Fitting an antibody Fv to the antitoxin PezA

A glutamate in a loop between helices marked the site on the bacterial antitoxin PezA, facing an arginine from each chain of a designed antibody Fv. All structures and binding effects described here were computed rather than measured.

Target sequence: MAKGIENRARSPPAVFDFATSQIQKHGGTKMYYDLIESGKRIKALRKEHGLTQEQLAEQLGVAANTIARIETGNRGISIDLAIELVVRFETTLDYIFLGRE

Starting design: VH: QVQLQQSGPRLVRPSQTLSLTCAISGDSISSDLVTWSWIRQSPSRGLEWLGRTYVLYGWYNDYAVSVKSRITVNPDTSRNQFTLQLNSVTPEDTALYYCARFEFTRTSSGKERIEYWGQGTLVTVSS VL: QSALTQPASVSGSPGQSITISCTGTSSNIGNSNYVNWYQQHPDKAPKVLLYEVSKRPSGVSSRFSGSKSGNTASLTISGLQAEDQADYHCSSRDSNNLWVFGGGTKLTVL

In silico complex, binder last:
């Protein structure tokens, strides 16, 4: 079990202020980290792999409420934890953070 | 076109190491979002996935529980190939061995799932 | 032996529809969307027929369809033809994201 970990993530995502951004349209090819949408993608990935929040938390070494908060967007996922999801779910950091396929 | 060409001995003595090579053409072993697997097939067990290697943030391996104490799958980037080593073989390891290229289950294969398999190598383990 | 249970053999006449079952557990078929079906003719490598339960790759006939209910996935071949005579295998990812296979089903076209 010698896993090499190289960080493919961009810079840590900016916190999105919902009240400030209510009306603004983000232009063209810009991508934003939206904690709520990212959390929905993580929830969908977990369900696609037949895992409960408790089971995923156990596999990742975190508390179950940490998974619950990430999935609702009440907490951002750390870069290290996101990398573990990429490997576990065979996905990408771009998908997890930005929804880019 | 991606092609996988297998090579290696077809007869192995019990307790020895089974070694097979899968040469890749039309793609790179370092390609993103794909994995390089070994699968075997026998009348008694059918198809059995053994393990894989792939590169993402480094080289990763995953191995089936049934063989993980005896198996190694190694990439060889300079020759664009990967190998299977299965240690301490017994006659139960007699099988038709395949290498295969699989895409990540959740990524850019969204329009099309494409799998490439080698031609197969029948390996007999006997005295 | 095999993690997934398939009938050993099934037969049908040209033009009929047949169904091959693949039964696992909640740790694989029951909770995974990643169920594949393979067709294998003699002396050939398996070829993917269906992936993600029911999706067909380009070049696979719409006569092949798939579904799943509970812990059982099903492959249905409609309008059976002589060239459909082959071995059919199912596979699934499990909760540890490893692949598991069925024992295979020999289809005989009468």
């Amino acid at each position: 079990m010698a896993k090499g970990i190289e960080n493919r993530a961009r810079s840590p995502p900016a916190v999105f202020d919902f009240a400030t951004s209510q009306i603004q349209k983000h232009g063209g090819t810009k991508m934003y980290y939206d904690l709520i949408e990212s959390g929905k993608r993580i929830k969908a990935l977990r369900k696609e792999h037949g895992l409960t929040q408790e089971q995923l938390a156990e596999q990742l070494g975190v508390a179950a409420n940490t998974i619950a908060r990430i999935e609702t967007g009440n907490r951002g996922i750390s870069i290290d934890l996101a990398i573990e999801l990429v490997v576990r779910f065979e996905t990408t950091l771009d998908y997890i953070f930005l929804g880019r396929e | 076109q991606v092609q996988l060409q297998q090579s290696g001995p077809r007869l192995v003595r019990p307790s020895q190491t089974l070694s097979l090579t899968c040469a890749i053409s039309g793609d790179s072993i370092s390609s993103d979002l794909v994995t390089w697997s070994w699968i075997r097939q026998s009348p008694s067990r059918g198809l059995e996935w053994l393990g894989r290697t792939y590169v993402l943030y480094g080289w990763y391996n995953d191995y089936a529980v049934s063989v993980k104490s005896r198996i190694t799958v190694n990439p060889d980037t300079s020759r664009n190939q990967f190998t299977l080593q299965l240690n301490s073989v017994t006659p139960e390891d007699t099988a038709l061995y395949y290498c295969a290229r699989f895409e990540f289950t959740r990524t850019s294969s969204g329009k099309e799932r494409i799998e490439y398999w080698g031609q197969g190598t029948l390996v007999t383990v006997s005295s | 032996q095999s993690a997934l249970t398939q009938p050993a053999s099934v037969s049908g006449s040209p033009g009929q529809s047949i169904t091959i079952s693949c039964t696992g557990t909640s740790s694989n078929i029951g909770n995974s969307n990643y169920v594949n079906w393979y067709q294998q003719h003699p002396d050939k490598a398996p070829k993917v027929l269906l992936y993600e339960v029911s999706k067909r790759p380009s070049g696979v006939s719409s006569r092949f369809s798939g579904s799943k209910s509970g812990n059982t996935a099903s492959l249905t071949i409609s309008g059976l033809q002589a060239e459909d005579q082959a071995d059919y295998h199912c596979s699934s990812r499990d909760s540890n994201n490893l692949w598991v296979f069925g024992g295979g089903t020999k289809l005989t076209v009468l």

Binder residues carry HC for the heavy chain or LC for the light chain, and unprefixed residues belong to the target. Numbering runs sequentially along each chain. Each round was compared with the parent sequence, the best design up to that point.

In the starting model, the glutamate, Glu90, formed salt bridges with HC Arg52 and LC Arg93, lay against HC Phe104 and hydrogen-bonded to the backbone of HC Thr105. CDR-H2 covered Ile83 and Val87, while CDR-L1 met the helix end running from Glu48 to Gly50.

In the first round, the binder with HC Y57I and HC Y60W roughly matched the parent sequence in predicted binding. HC Ile57 rested on Ile83 as the tyrosine had, while HC Trp60 kept Val87 and also reached Ile83. Elsewhere, the LC Ser95 backbone gained a hydrogen bond to Gln59. The nonpolar patch apparently accepted other hydrophobic shapes without rewarding them, and neither replacement was kept.

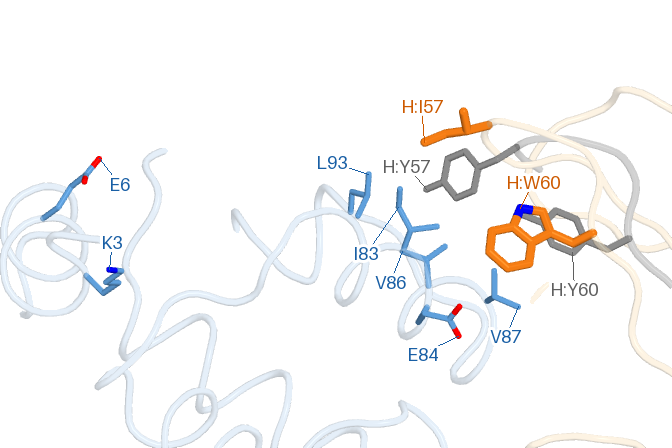
HC Y57I and HC Y60W near Ile83 and Val87, with old side chains gray, new ones orange and target residues blue. The close-ups each come from a single predicted structure, whose polar contacts are dashed; only those that persist from model to model count as bonds in the text.

With HC Y60S and HC R106I, the binder was predicted to bind far less tightly. HC Tyr60 had covered Val87. HC Arg106, in CDR-H3, had lain against Leu45, Thr91 and Tyr95, forming a salt bridge with Glu48 and a hydrogen bond with Tyr95. The variant could not be placed reliably, but serine probably lacked the bulk, and isoleucine the reach and charge, to take over these roles.

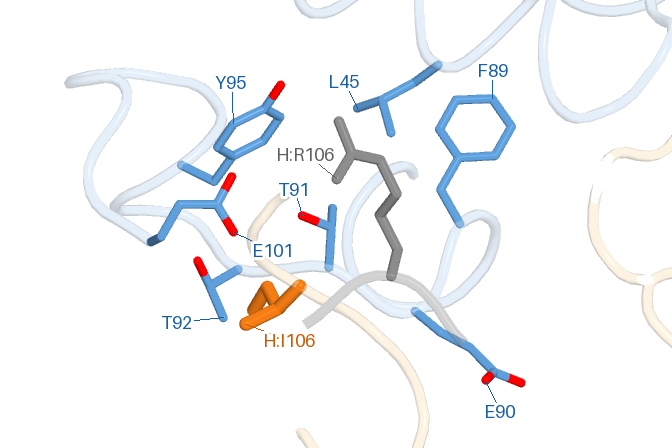
HC R106I, overlaid on the parent pose near Leu45, Thr91 and Tyr95.

The third round introduced HC L56R, HC F104E and LC N33Y; the binder was now expected to bind far less readily. HC Leu56 had grazed Val86 and Val87, HC Phe104 had leaned on Glu90, and LC Asn33 had just reached Glu48. No dependable complex emerged. Charge beside the valines or repulsion from Glu90 could have been responsible, although the replacements were not separated.

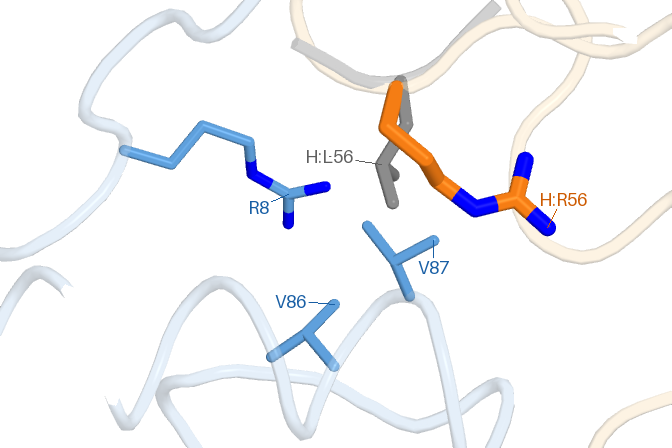
HC L56R, overlaid on the parent pose near Arg8, Val86 and Val87.

Next came HC R52N, LC N31S and LC N97G, and predicted binding worsened. The original residues had respectively paired with Glu90, touched Gly50 and hydrogen-bonded to the Arg88 backbone. The new arrangement was uncertain. Losing the positive charge opposite Glu90 was a plausible cost, though either LC replacement might have contributed.

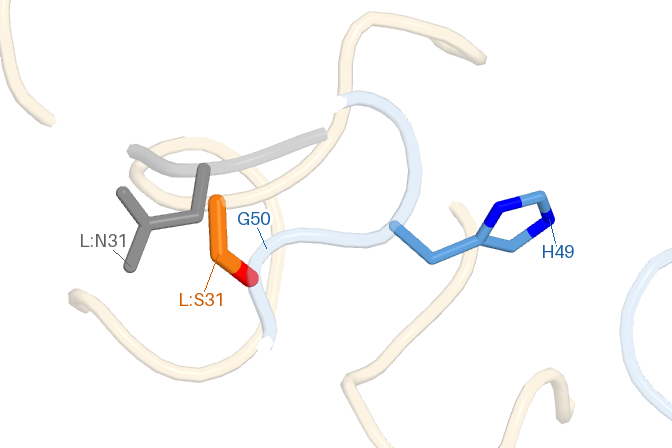
LC N31S, overlaid on the parent pose near His49 and Gly50.

The fifth round tested HC L56D alone: computed binding deteriorated sharply. The leucine had only brushed Val86 and Val87, and the variant had no trustworthy pose, so contacts hardly explained so large a loss. A carboxylate may have been costly to strip of water beside these nonpolar residues, or may have disturbed CDR-H2.

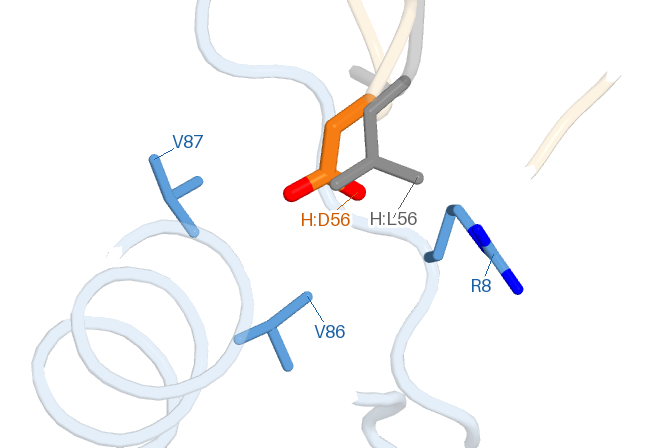
HC L56D, overlaid on the parent pose near Arg8, Val86 and Val87.

Binding was evaluated for HC D32Y, which neither helped nor hurt appreciably in the prediction. This CDR-H1 aspartate had made no lasting contact, whereas the tyrosine formed a backbone hydrogen bond to Arg8. That bond, outside the main site, seemed to add little, and the starting design remained the parent sequence.

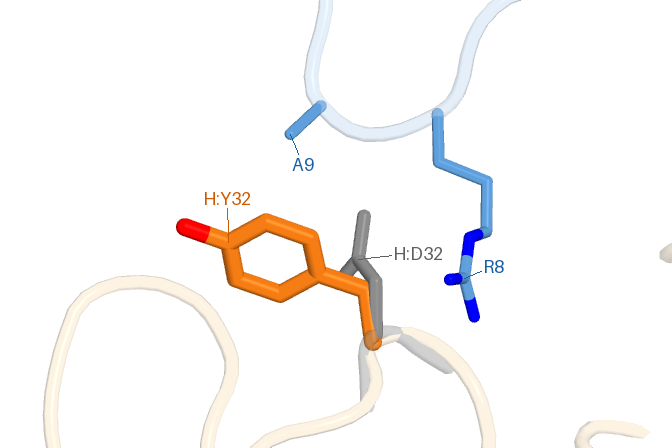
HC D32Y near Arg8 and Ala9, with the earlier binder overlaid on the new pose.

The binder with LC N31D and LC S32H was predicted to outbind the parent sequence. LC Asp31 stayed against Gly50, while LC His32 settled on His49 in place of the serine's faint contact with Glu48. HC Thr105 also gained a hydrogen bond to the Phe89 backbone. The larger ring may have fitted the helix end better, but credit belonged to the pair, and both were carried forward.

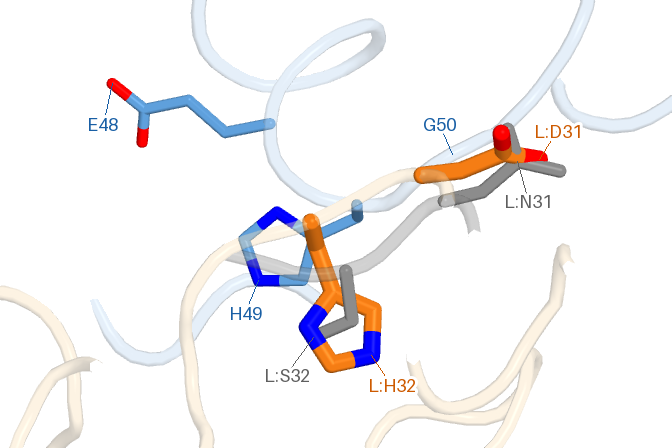
LC N31D and LC S32H beside Glu48, His49 and Gly50.

With HC R52Y and HC Y57F, the modelled binder appeared to bind far less tightly than the new parent sequence. HC Arg52 had paired with Glu90, and HC Tyr57 had covered Ile83 and Leu93. No reliable pose was found. Since phenylalanine preserved the aromatic ring, removal of the arginine seemed the likelier cause.

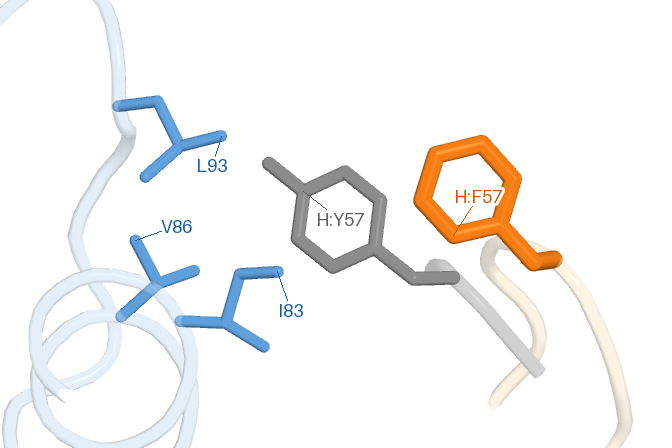
HC Y57F, overlaid on the parent pose near Ile83, Val86 and Leu93.

The ninth round introduced LC R93L; the binder was now expected to engage the target far less readily. This CDR-L3 arginine had formed a salt bridge with Glu90, which leucine could not supply. Although the variant's pose was unresolved, the single replacement suggested that HC Arg52 alone was not enough to hold the glutamate.

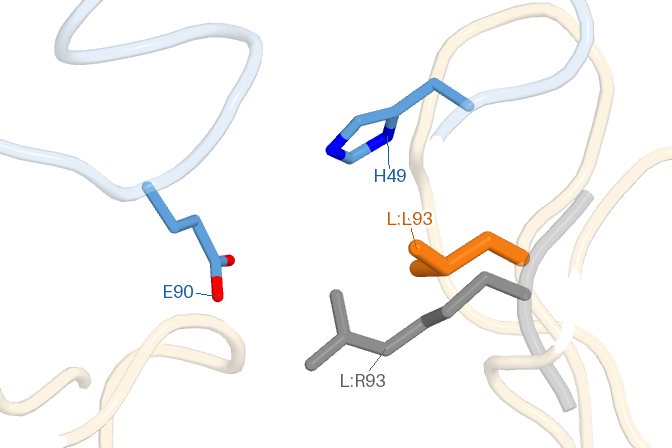
LC R93L near His49 and Glu90.

For HC R106Y, HC S108W and LC Y34L, the predicted consequence was much worse binding. HC Arg106 had linked Glu48, the Glu90 backbone and the surface around Leu45, while HC Ser108 had skimmed Glu101. LC Tyr34 had hydrogen-bonded to Glu48 and rested on His49. Without a credible pose, the loss of polar partners for Glu48 and crowding by the new rings both remained possible explanations.

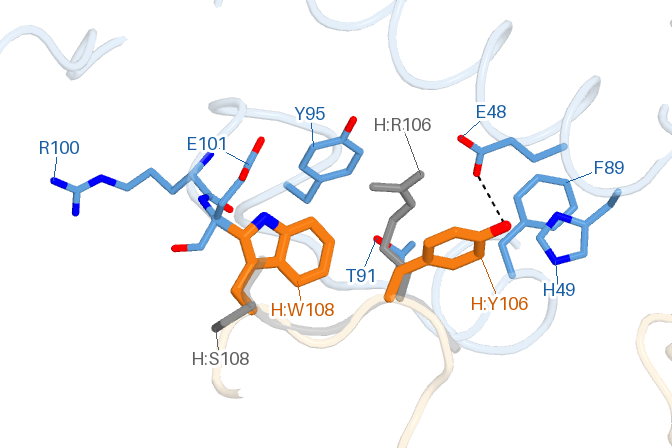
HC R106Y and HC S108W near Glu48, Tyr95 and Glu101.

The eleventh round tested LC N96L: computed binding held about steady. The asparagine had lain at the fringe of Gln59 and Arg88. Leucine made firmer contact with Gln59, but HC Thr105 lost its hydrogen bond to the Phe89 backbone. Gain and loss may have cancelled, and the replacement was set aside.

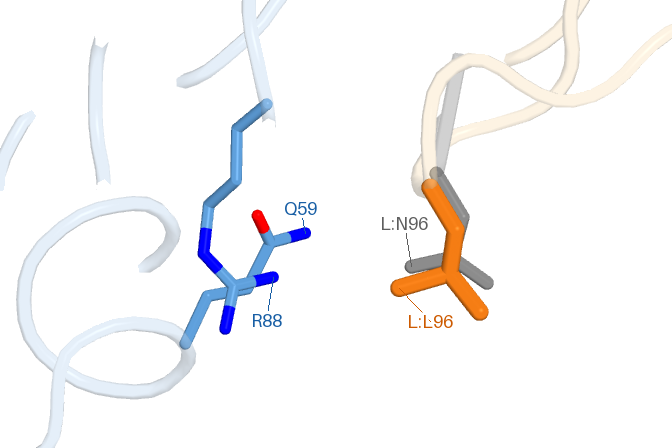
LC N96L beside Gln59 and Arg88.

Binding was evaluated for HC L33S, HC R52Q and HC R106K, which together greatly hurt predicted affinity. HC Leu33 had covered Thr92, and the arginines had paired with Glu90 and Glu48. The variant could not be positioned with confidence. Serine offered less surface, glutamine no charge, and lysine a charge without arginine's broad hydrogen-bonding group, so any of them could have mattered.

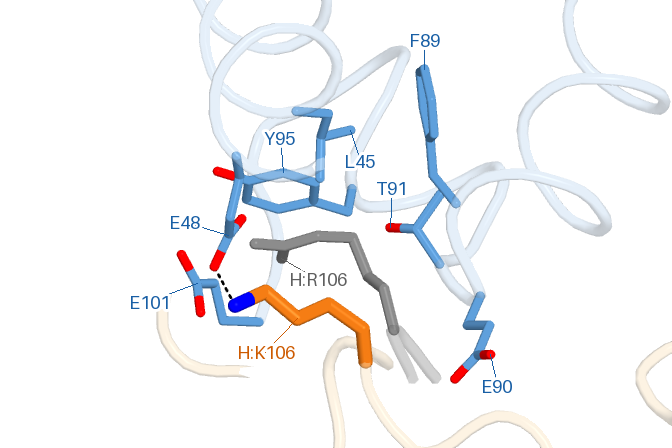
HC R106K among Leu45, Glu48, Glu90 and Tyr95.

The binder with LC G30E, LC N33Y and LC S95T surpassed the parent sequence in predicted binding. LC Tyr33 turned a marginal contact with Glu48 into packing and a hydrogen bond between backbones. LC Thr95 pressed on Leu51 and made a backbone hydrogen bond to Gln59, residues the serine had only grazed. LC Glu30, like the glycine, had no stable partner. LC Tyr34 gained packing against Glu48, while LC Asp31 lost its packing against Gly50.

Larger side chains had plausibly filled loose edges of the interface, and all three were carried forward. The result also suggested that the HC replacements, rather than LC N33Y, had caused the loss in the third round.

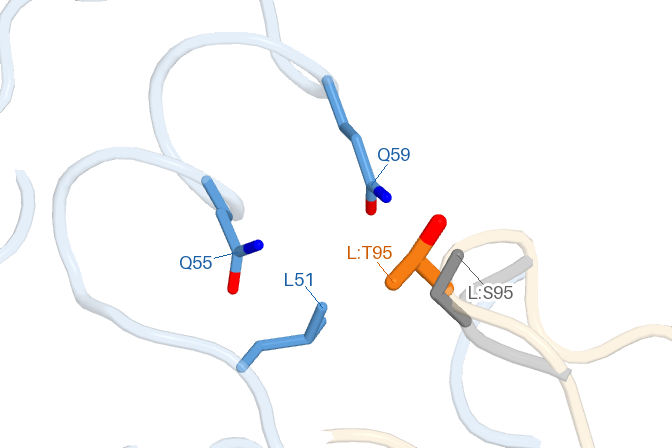
LC S95T near Leu51, Gln55 and Gln59.

With HC E112R, the modelled binder appeared to bind more tightly. Neither residue at this CDR-H3 position touched the target consistently, so direct contacts gave no explanation. Elsewhere, HC Phe104 gained packing against Thr91, and LC Tyr34 lost its packing against Glu48. The charge reversal may have adjusted the loop or suited the acidic site from a distance. It joined the parent sequence.

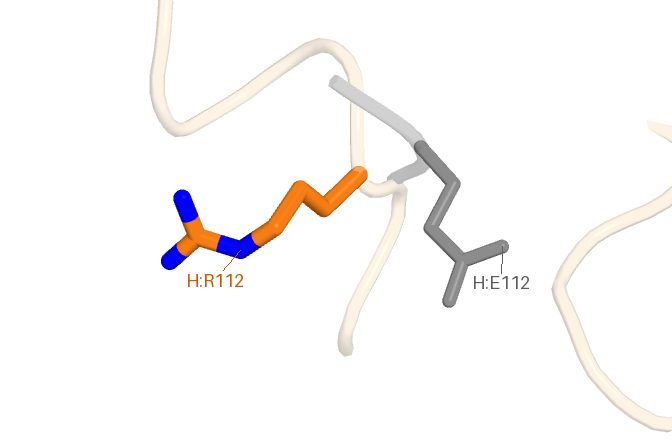
HC E112R, with no target residue close enough to be drawn.

The fifteenth round introduced LC D31N, LC Y33N and LC Y34S; the binder was now expected to bind less readily. The restored asparagines preserved the contacts with Gly50 and Glu48, but LC Ser34 lost the tyrosine's hold on Glu48 and His49. LC Asn97 came to rest on His49, and HC Phe104 left Thr91. The contacts pointed toward serine being too short, although no variant isolated it.

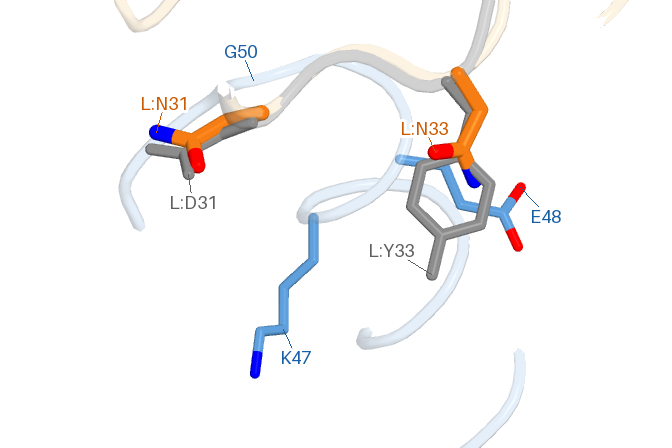
LC D31N and LC Y33N beside Lys47, Glu48 and Gly50.

Next came HC S108K, and predicted binding was about unchanged. Lysine, like serine, scarcely reached Glu101 and formed no salt bridge. An opposite charge nearby was apparently insufficient at this position, and the serine stayed.

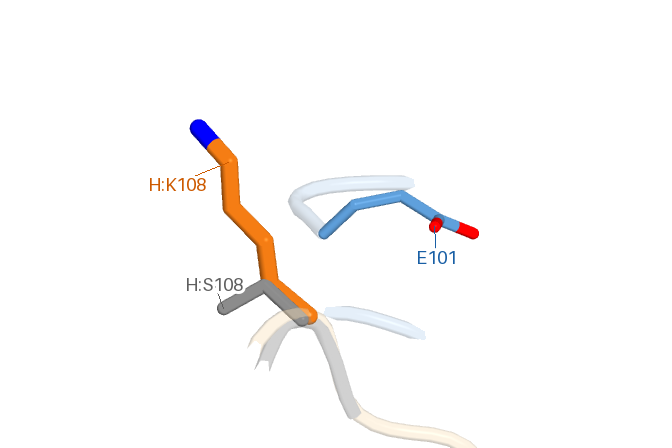
HC S108K near Glu101.

The seventeenth round tested HC L33G, HC R52L and LC Y33K: computed binding deteriorated severely. HC Gly33 lost Thr92, HC Leu52 lost Glu90, and HC Phe104 slipped from Thr91. LC Lys33 kept the tyrosine's contacts and added a salt bridge with Glu48, against which LC Tyr34 also packed again. These LC gains seemingly could not repay the HC losses, and the variant was discarded.

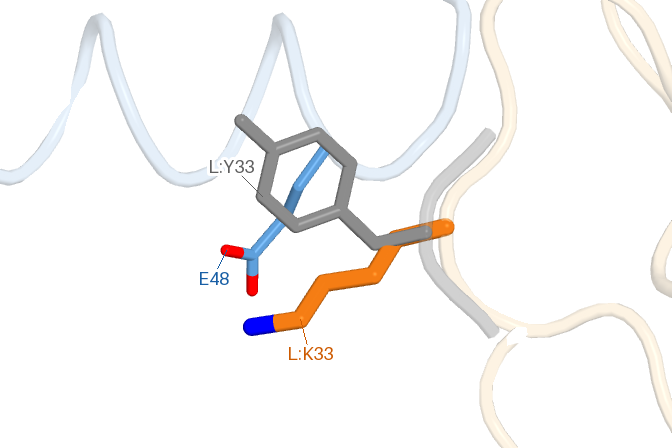
LC Y33K beside Glu48.

The best design was therefore that of the fourteenth round, predicted to bind far better than the start and with a confidently modelled interface. It carried HC E112R together with LC G30E, LC N31D, LC S32H, LC N33Y and LC S95T.

Final design: VH: QVQLQQSGPRLVRPSQTLSLTCAISGDSISSDLVTWSWIRQSPSRGLEWLGRTYVLYGWYNDYAVSVKSRITVNPDTSRNQFTLQLNSVTPEDTALYYCARFEFTRTSSGKRRIEYWGQGTLVTVSS VL: QSALTQPASVSGSPGQSITISCTGTSSNIEDHYYVNWYQQHPDKAPKVLLYEVSKRPSGVSSRFSGSKSGNTASLTISGLQAEDQADYHCSSRDTNNLWVFGGGTKLTVL

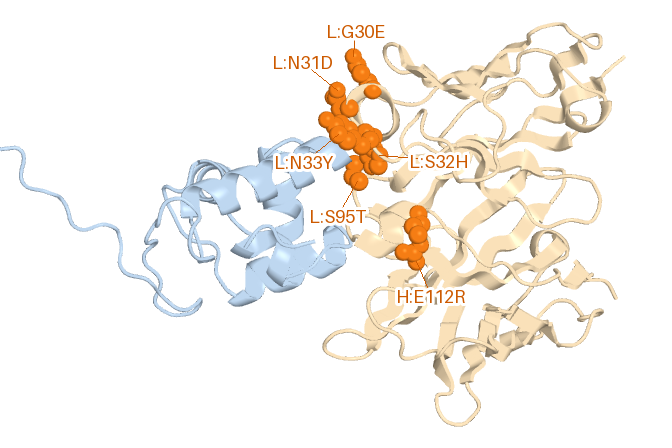
The whole final complex, with the target pale blue, the binder pale orange and side chains that differ from the start as orange spheres.

Overall, the predictions favored arginines at HC 52 and LC 93 to pair with Glu90, and another at HC 106 to lie across Leu45, Thr91 and Tyr95 while reaching Glu48 and Glu101. Of these, only LC Arg93 was tested alone. Around them, the favored designs kept nonpolar side chains at HC 33, HC 56 and HC 104, bulky hydrophobic ones of some variety at HC 57 and HC 60, and a tyrosine at LC 34 spanning Glu48 and His49.

Predicted gains came at the margins, from combinations that placed rings at LC 32 and LC 33 and threonine at LC 95, and from arginine at HC 112. The predictions argued against putting charge at HC 56, and against combinations that shortened LC Tyr34, set an acid beside Glu90 or gave up a central arginine, even when new contacts formed elsewhere.